Computed effects of side-chain replacements in a minibinder for a lipoyl-binding domain

A tryptophan on one strand of a β-sheet is the most distinctive residue of this site, a broad aromatic surface with nonpolar side chains spread around it. It belongs to a lipoyl-binding domain-containing protein from the candidate division Zixibacteria, and the binder is an 80-residue helical minibinder. The structures and the changes in binding described here are all computer predictions; none was measured in the lab.

Target sequence: MKYLVKIRDKEFEVEIREKNSQLWVKLNGQEYPARLLEATVPRYSFMLGNTVLELDAEKSGSGQEVIWKGRKYNAQVEDKRLAEIERTSPASKPTVKELKSPLPGVVVKIEVKEKQEVETGQGIVILEAMKMENEIKSPFAGKISRILVREKQTVEKDQPLVIFA

Starting binder sequence: GLFDDLDPGSQPAYAIMALHAILNQIALRAARRARRIIRRRYPGLSDEQRERIFSYLYRRYAPSGTPSARERFERAVERL

The two are predicted to dock like this:
Amino acid sequence: MKYLVKIRDKEFEVEIREKNSQLWVKLNGQEYPARLLEATVPRYSFMLGNTVLELDAEKSGSGQEVIWKGRKYNAQVEDKRLAEIERTSPASKPTVKELKSPLPGVVVKIEVKEKQEVETGQGIVILEAMKMENEIKSPFAGKISRILVREKQTVEKDQPLVIFA
Amino acid sequence: GLFDDLDPGSQPAYAIMALHAILNQIALRAARRARRIIRRRYPGLSDEQRERIFSYLYRRYAPSGTPSARERFERAVERL
Repeated sequence: MKYLVKIRDKEFEVEIREKNSQLWVKLNGQEYPARLLEATVPRYSFMLGNTVLELDAEKSGSGQEVIWKGRKYNAQVEDKRLAEIERTSPASKPTVKELKSPLPGVVVKIEVKEKQEVETGQGIVILEAMKMENEIKSPFAGKISRILVREKQTVEKDQPLVIFA
Repeated sequence: GLFDDLDPGSQPAYAIMALHAILNQIALRAARRARRIIRRRYPGLSDEQRERIFSYLYRRYAPSGTPSARERFERAVERL
């Protein structure tokens, strides 16, 4: 796997692979065993070969603000896999339509079945949140392709509940 | 050592690159596991439909960004 980083008009390439559950990072033609030691945003500690590296990194705009040995740097890091996923999805919403939970809660009842046709405003799922039952309704007419949750399941805000065909 | 032969201005680039590579590779482990879970739990869906579910979750939770993002991604997949 190759990753590209641009800093100050220079591009750098790093290759990583996994062998027997061990990560190996290739830098300048040399391979080093790698291990993540600590990652508590914004602080990261990791090992390459026998060297422990520490830095702070936070998202800043479209890139990263990095503090390395007391100095600030701005980095643009491109993961080709992530960029490829985003490129195939990004300019328009995916053709997959879904109903998401508007808030955290517990699924009390699923009111539909897979392959069922539903109308706009039809009840799909009842959630218990903040000691209230909330009926989550379909935002459009369509057919249920998959139900992604179960009764008594705890869900988080924006968790997908169903997928439409 | 590892950075002693590098121009000091290049050292943070290699450190950042290595960090992101490590984080992304750990996220790719989670991604492979997620695809296996989706295939097992939704055998009646097409490969395209399963990949749409995967891509939605991967983009939504951004598991390559931070360990906590990866953990949230993994939890969302386990709840399928």

The tryptophan is target W68. In the starting model, helix 1 of the binder crosses the sheet, with Q11, P12 and A15 against W68, and I16, M17, A18, L19 and I22 over target residues such as V5, F12, V14, L36, F46 and V66. At the edge of this nonpolar area, binder R29 and R32 form salt bridges with target E18. Each mutant below is compared with the parent sequence, the best design up to that point.

One mutant combines I22→W, in helix 1, with G65→V, in a loop. Predicted binding is weaker, and the parent sequence stands. Binder I22 packs against target A34, L36 and F46, while G65 only grazes target Y44. Neither new side chain is placed with confidence. Tryptophan may be too bulky for the space isoleucine fills, but the two replacements are not separated.

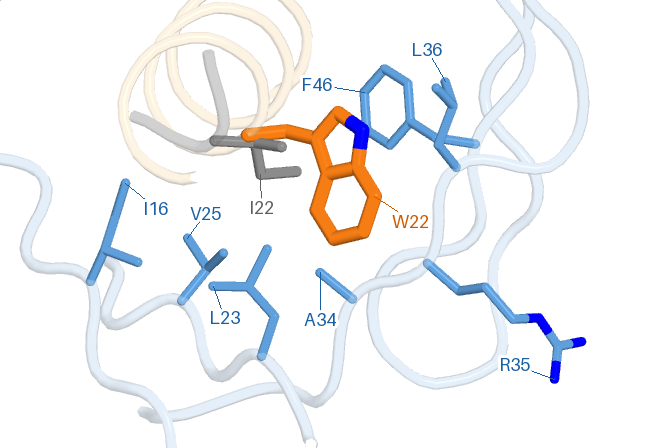
I22→W near target A34, L36 and F46, with the old side chain in gray, the new one in orange and target residues in blue. Only one of the repeated predictions is pictured each time, with dashes for its possible hydrogen bonds; the text counts only contacts that most of the models share.

The next mutant carries A21→L in helix 1 and Y58→D in helix 2. The pair is predicted to diminish binding and is not kept. Binder A21 sits against target Y3 and I16, whereas Y58 has no lasting contact with the target. The model is unsure where either new residue goes. Leucine is much larger than alanine and may crowd Y3 and I16, though D58 could also contribute.

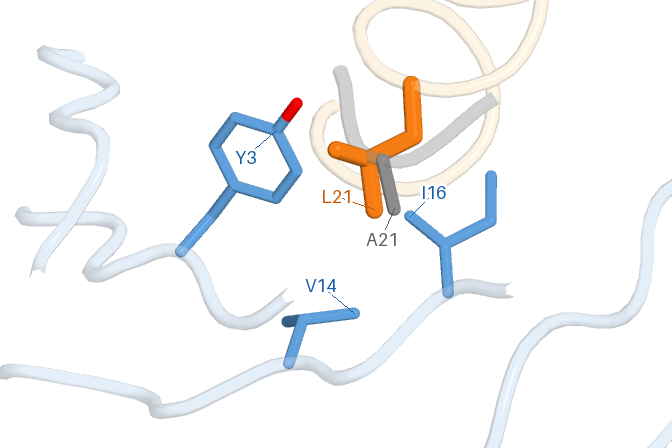
A21→L beside target Y3, V14 and I16.

I22→D is then paired with R79→T, in helix 3. Computed binding goes down, so the parent sequence is retained. I22 fills the nonpolar patch of target A34, L36 and F46; R79 forms a salt bridge with target E156, and its backbone hydrogen-bonds to target Q153. Neither replacement has a reliable modelled position. A charged aspartate is a poor match for a nonpolar patch, which may explain part of the loss.

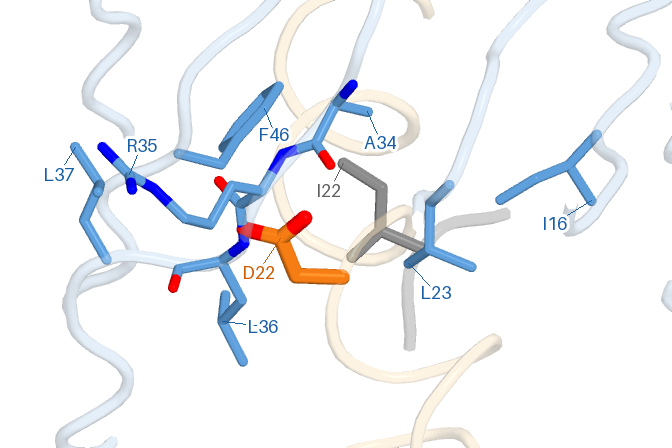
I22→D near target A34, L36 and F46, with the mutant laid onto the earlier design's pose.

A21→M and Q25→T, both in helix 1, come together in another mutant. This combination is computed to be unfavorable, and the parent sequence remains. A21 lies against target Y3 and I16, and Q25 against target I16 and L23. Neither new contact can be read with confidence. Methionine is longer than alanine and threonine shorter than glutamine, so either change of size could disturb the packing around I16.

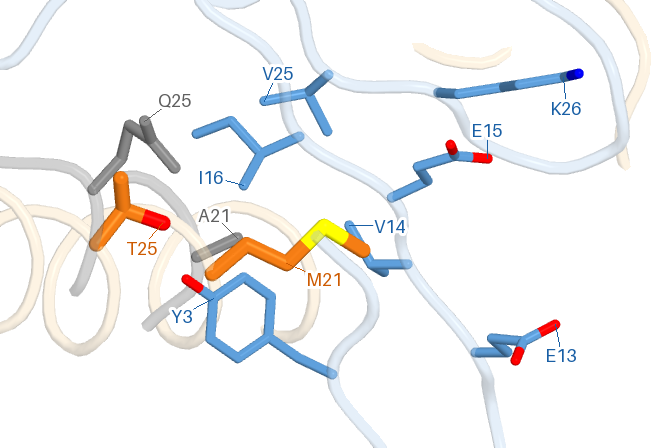
A21→M and Q25→T near target Y3, V14 and I16, with the mutant laid onto the earlier design's pose.

R79→K is tested alone. Predicted binding is essentially unchanged, and the parent sequence is kept. R79 gives up its salt bridge with target E156 and its backbone hydrogen bond to target Q153, and K79 settles on no lasting partner. Elsewhere, binder L2 gains target T51 and F3 gains W68, while H20 loses its packing on Q64. The contacts at position 79 therefore seem to matter little to the prediction.

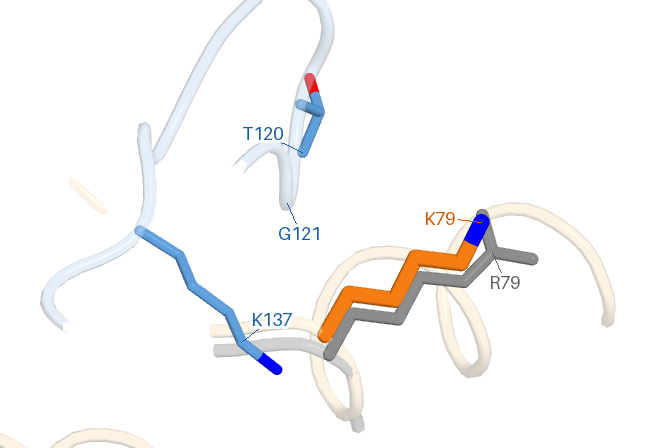
R79→K near target T120, G121 and K137, with the old binder laid onto the new pose.

I26→M and R32→E are both in helix 1. Together they leave computed binding about level, and neither is carried forward. M26 still packs against target L36, as I26 does. E32 loses the salt bridge with target E18, as expected when two negative charges face each other. The pose shifts: binder E51 reaches target S89 and P90, while L28 leaves M1. These gains may offset the lost salt bridge.

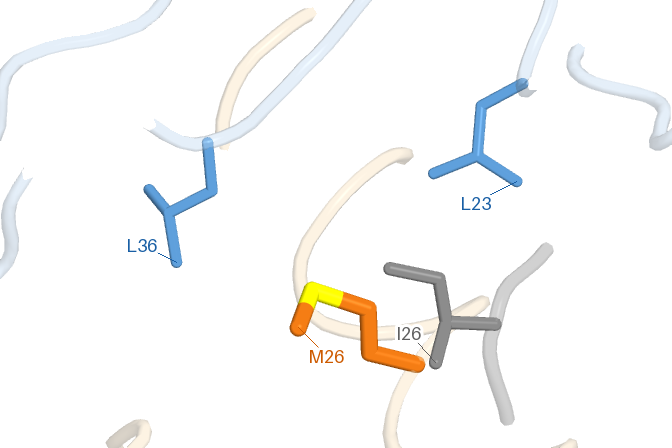
I26→M beside target L23 and L36.

P12→S and R29→P also fall in helix 1. Predicted binding is reduced, and the parent sequence holds. P12 rests on target W68 and Y73. R29 forms a salt bridge with target E18, and its side chain hydrogen-bonds to the backbone of S21. The new residues lack a dependable placement. Proline has no charge to answer E18, a likely cost, although S12 may contribute as well.

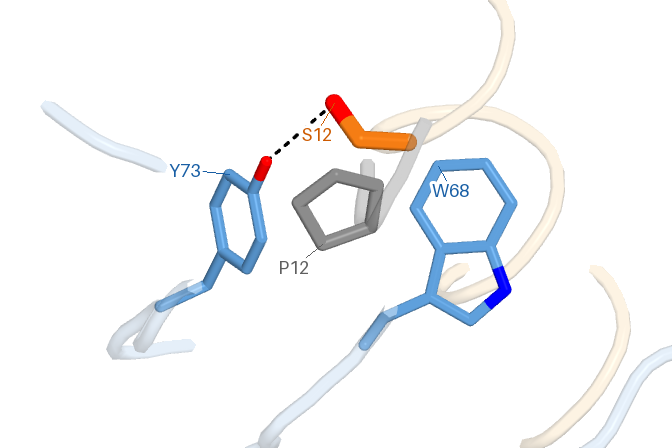
P12→S beside target W68 and Y73.

A21→L now appears without a partner. Predicted binding is again weaker, and alanine stays. The parent residue fits against target Y3 and I16, and the model cannot place the leucine there with confidence. This mutant isolates the replacement, showing that leucine at position 21 is enough to lower the prediction by itself. Its extra bulk is the simplest explanation.

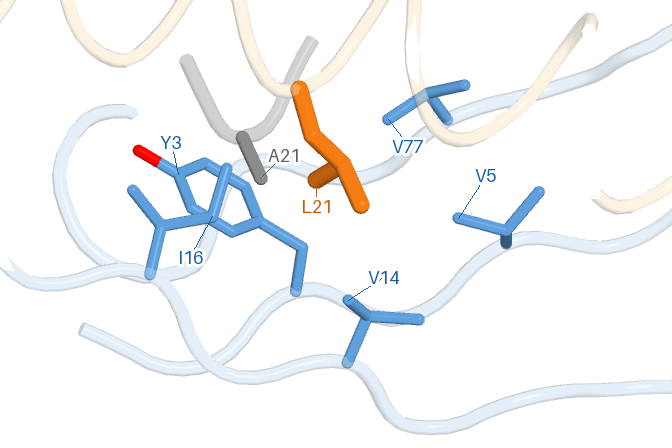
A21→L near target Y3, V14, I16 and V77.

Q25→Y, in helix 1, is joined by L45→F, in a loop. Predicted binding is stronger, and both replacements enter the parent sequence. Q25 touches target I16 and L23; Y25 packs on M1, I16, E18 and L23 and hydrogen-bonds to E18. F45 exchanges target R146 for V96, L99 and P139. The pose shifts, with binder M17 gaining L27 and N24 gaining L82, while R32 loses its salt bridge with E18 and R29 its hydrogen bond to the backbone of S21. Larger aromatic surfaces may account for the gain, but the two contributions cannot be divided.

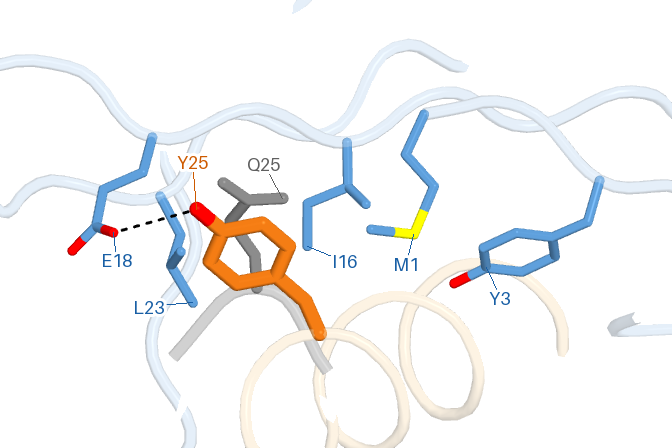
Q25→Y near target M1, I16, E18 and L23.

M17→L is a single replacement in the middle of helix 1. It is predicted to boost binding, and L17 joins the parent sequence. M17 packs on target V5, F12, V14 and L27. L17 gives up L27 but touches Y3, L4, V5, F12, E13, V14 and V77. Binder F3 also gains T51 and L6 gains N28, while L2 loses Y32, L48 and T51. Both side chains are nonpolar, so the benefit probably lies in how leucine's shape fits this surface.

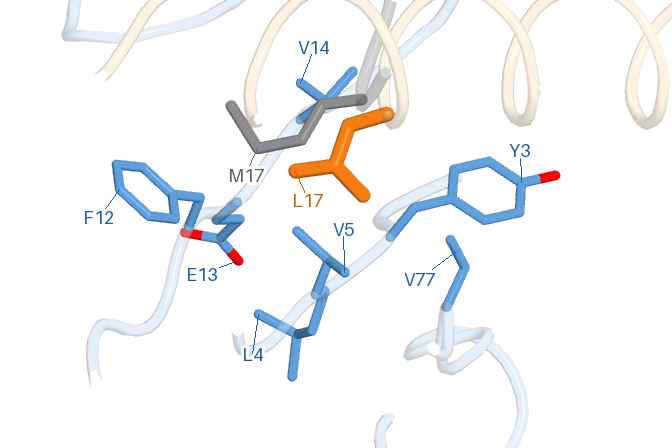
M17→L among target Y3, V5, F12, V14 and V77.

A15→E changes a small helix 1 residue that faces target W68. Predicted binding is far weaker, and the parent sequence is unaltered. A15 packs directly on the tryptophan, whereas E15 has no trustworthy position in the model. Glutamate is both larger than alanine and negatively charged, and either property could be costly against this aromatic surface.

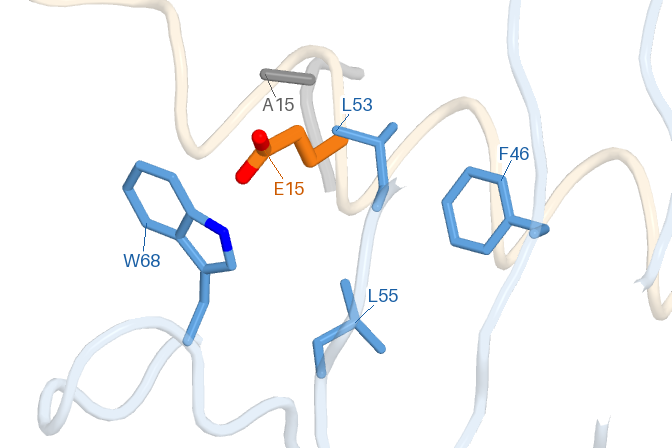
A15→E near target F46, L53, L55 and W68.

L6→S, in the N-terminal loop, is combined with I16→E, in helix 1. Computed binding goes down sharply, and neither replacement is kept. L6 packs on target N28, and I16 on target V66 and A75. Both new residues are left without a confident placement. A charge among nonpolar side chains is a plausible reason at position 16, but the share due to S6 is unknown.

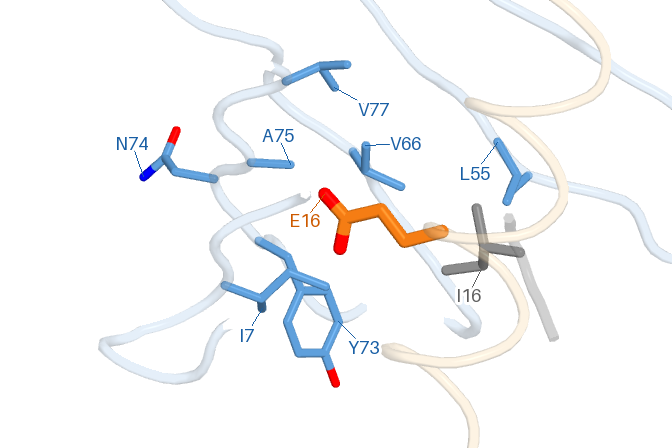
I16→E near target V66, Y73, A75 and V77.

S55→R, in helix 2, is tested with P67→I, in helix 3. The pair is computed to be favorable, and both replacements are carried forward. S55 has no lasting contact, whereas the side chain of R55 hydrogen-bonds to the backbone of target E84 and I85. P67 packs only on target A39; I67 packs on L36, E38 and A39 and shares a backbone-to-backbone hydrogen bond with A39. Binder I22, I26 and A27 also gain target V25, L23 and L82 respectively. New polar and nonpolar contacts may both help, in proportions that remain unknown.

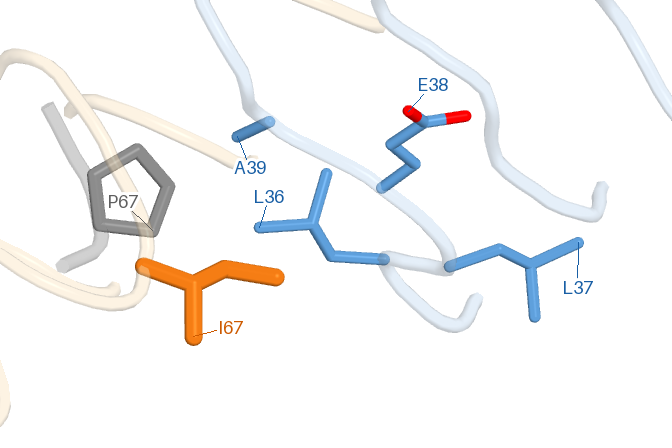
P67→I beside target L36, E38 and A39, with the old binder laid onto the new pose.

L17→V, in helix 1, comes with L57→M, in helix 2. Predicted binding is much weaker, and the parent sequence is unchanged. V17 keeps target V5, F12 and V14 but loses V77, while M57 has only a fleeting contact with T120, on which L57 packs. Binder L2 returns to Y32, L48 and T51, but F3 loses T51 and L6 loses N28. Valine's smaller side chain may fill the site less well, though these contacts do not fully explain so large a drop.

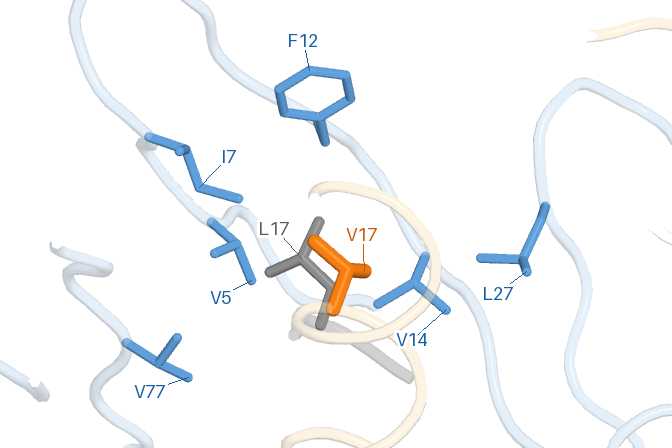
L17→V near target V5, F12, V14 and V77.

Y14→D, in helix 1, is paired with Q49→E, in helix 2. The mutant is predicted to diminish binding strongly and is set aside. Y14 packs on target F12, L27 and N28, and D14 keeps only L27. Position 49 has no lasting contact before or after. Binder F3 leaves target L48, T51 and L53 for R71, and L6 gains I7 and Y73. Aspartate lacks tyrosine's aromatic surface, which may explain much of the loss.

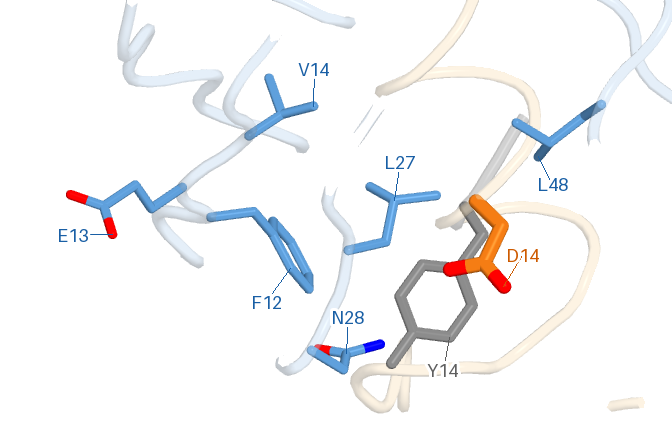
Y14→D near target F12, L27 and N28.

N24→R, in helix 1, is likewise tested with Q49→E. Predicted binding is reduced, and the parent sequence stays in place. N24 packs on target Y3, D79 and L82. R24 forms a salt bridge with D79 and keeps L82 but loses Y3, and E49 again touches nothing steadily. Farther away, binder P43 loses P102 and Y56 loses S92 and K93. The added salt bridge evidently does not compensate, and the contacts do not show which loss matters most.

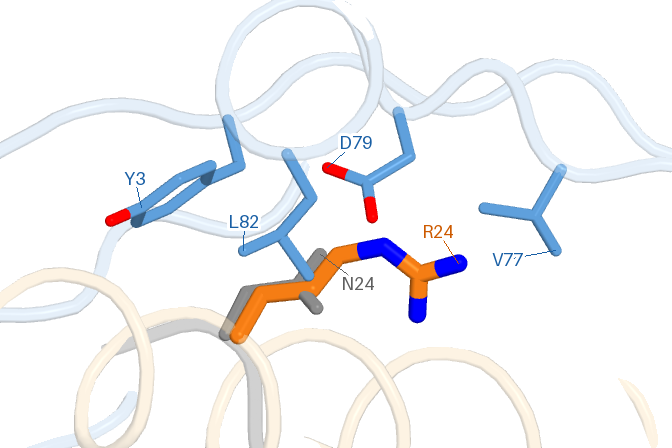
N24→R near target Y3, V77, D79 and L82.

H20→Q is a single replacement in helix 1. Predicted binding is unchanged, so histidine is kept. H20 hydrogen-bonds to target Q64 and packs on Q64 and V77; Q20 retains the hydrogen bond and the contact with V77. The side chain of binder R59 also gains a hydrogen bond to the backbone of target E86. Both residues are polar and can hydrogen-bond, which probably makes them interchangeable here.

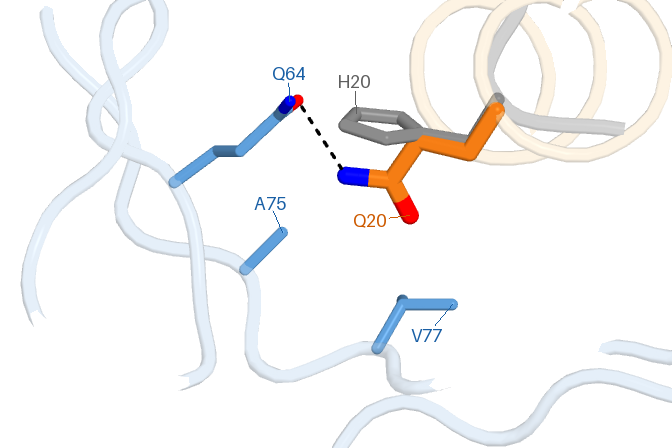
H20→Q near target Q64, A75 and V77.

G1→F, at the N-terminus, is combined with T66→H, in a loop. Predicted binding is far weaker, and both parent residues remain. The backbone of G1 hydrogen-bonds to target Q30, a contact F1 does not keep. T66 packs on target A39, while H66 moves to V41. Binder F3 also loses T51, and Y56 loses S92 and K93. The larger side chains may disturb their surroundings, but the size of the drop is not clearly explained.

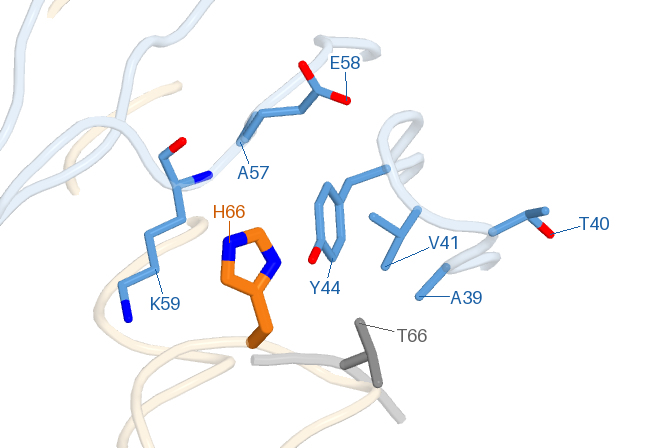
T66→H near target A39, T40, V41 and Y44.

The best design overall is the parent sequence reached with S55→R and P67→I, which also carries Q25→Y, L45→F and M17→L. It is predicted to bind far more strongly than the starting design.

Final binder sequence: GLFDDLDPGSQPAYAILALHAILNYIALRAARRARRIIRRRYPGFSDEQRERIFRYLYRRYAPSGTISARERFERAVERL

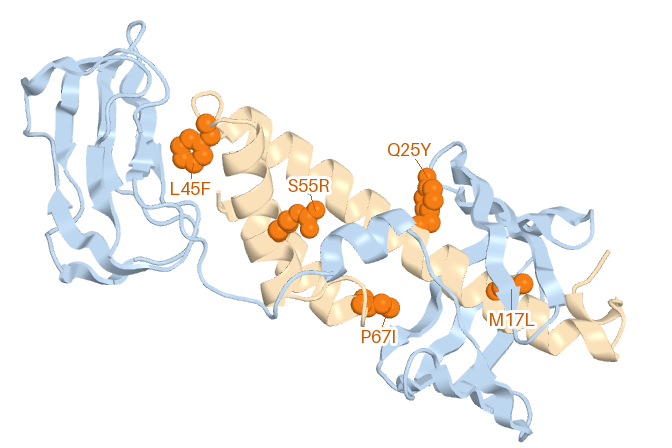
The whole final complex, with the target in pale blue, the binder in pale orange and the side chains that differ from the start as orange spheres.

Taken together, the predictions favor a nonpolar helix 1 laid across the sheet, fitted closely in size. Against target W68, position 15 favors a small residue such as alanine, and a glutamate there is strongly disfavored. Position 21, beside target Y3 and I16, also favors alanine: leucine alone lowers the prediction, and methionine does no better in a paired test. Position 17 favors leucine over methionine among target V5, F12, V14 and V77; valine looks poor, though only in combination. Isoleucine at 16 and 22 and tyrosine at 14 suit their nonpolar neighbors, while the charged replacements at these positions all appear in weaker pairs.

Polar contacts seem to help most around the rim. Target E18 is met by the salt bridge from R29 and the hydrogen bond from Y25, while losing the R32 salt bridge is tolerated. Position 20 needs a polar side chain that can reach target Q64, and either histidine or glutamine serves. Y25 with F45, and R55 with I67, are favorable as pairs, so the value of each member remains open. Not every charged contact pays: R79 can lose its salt bridge without a predicted cost, and R24 gains one in a weaker mutant. The predictions therefore advise against putting charge into the nonpolar center, adding bulk where alanine fits, or counting a new salt bridge as a gain without checking what it displaces.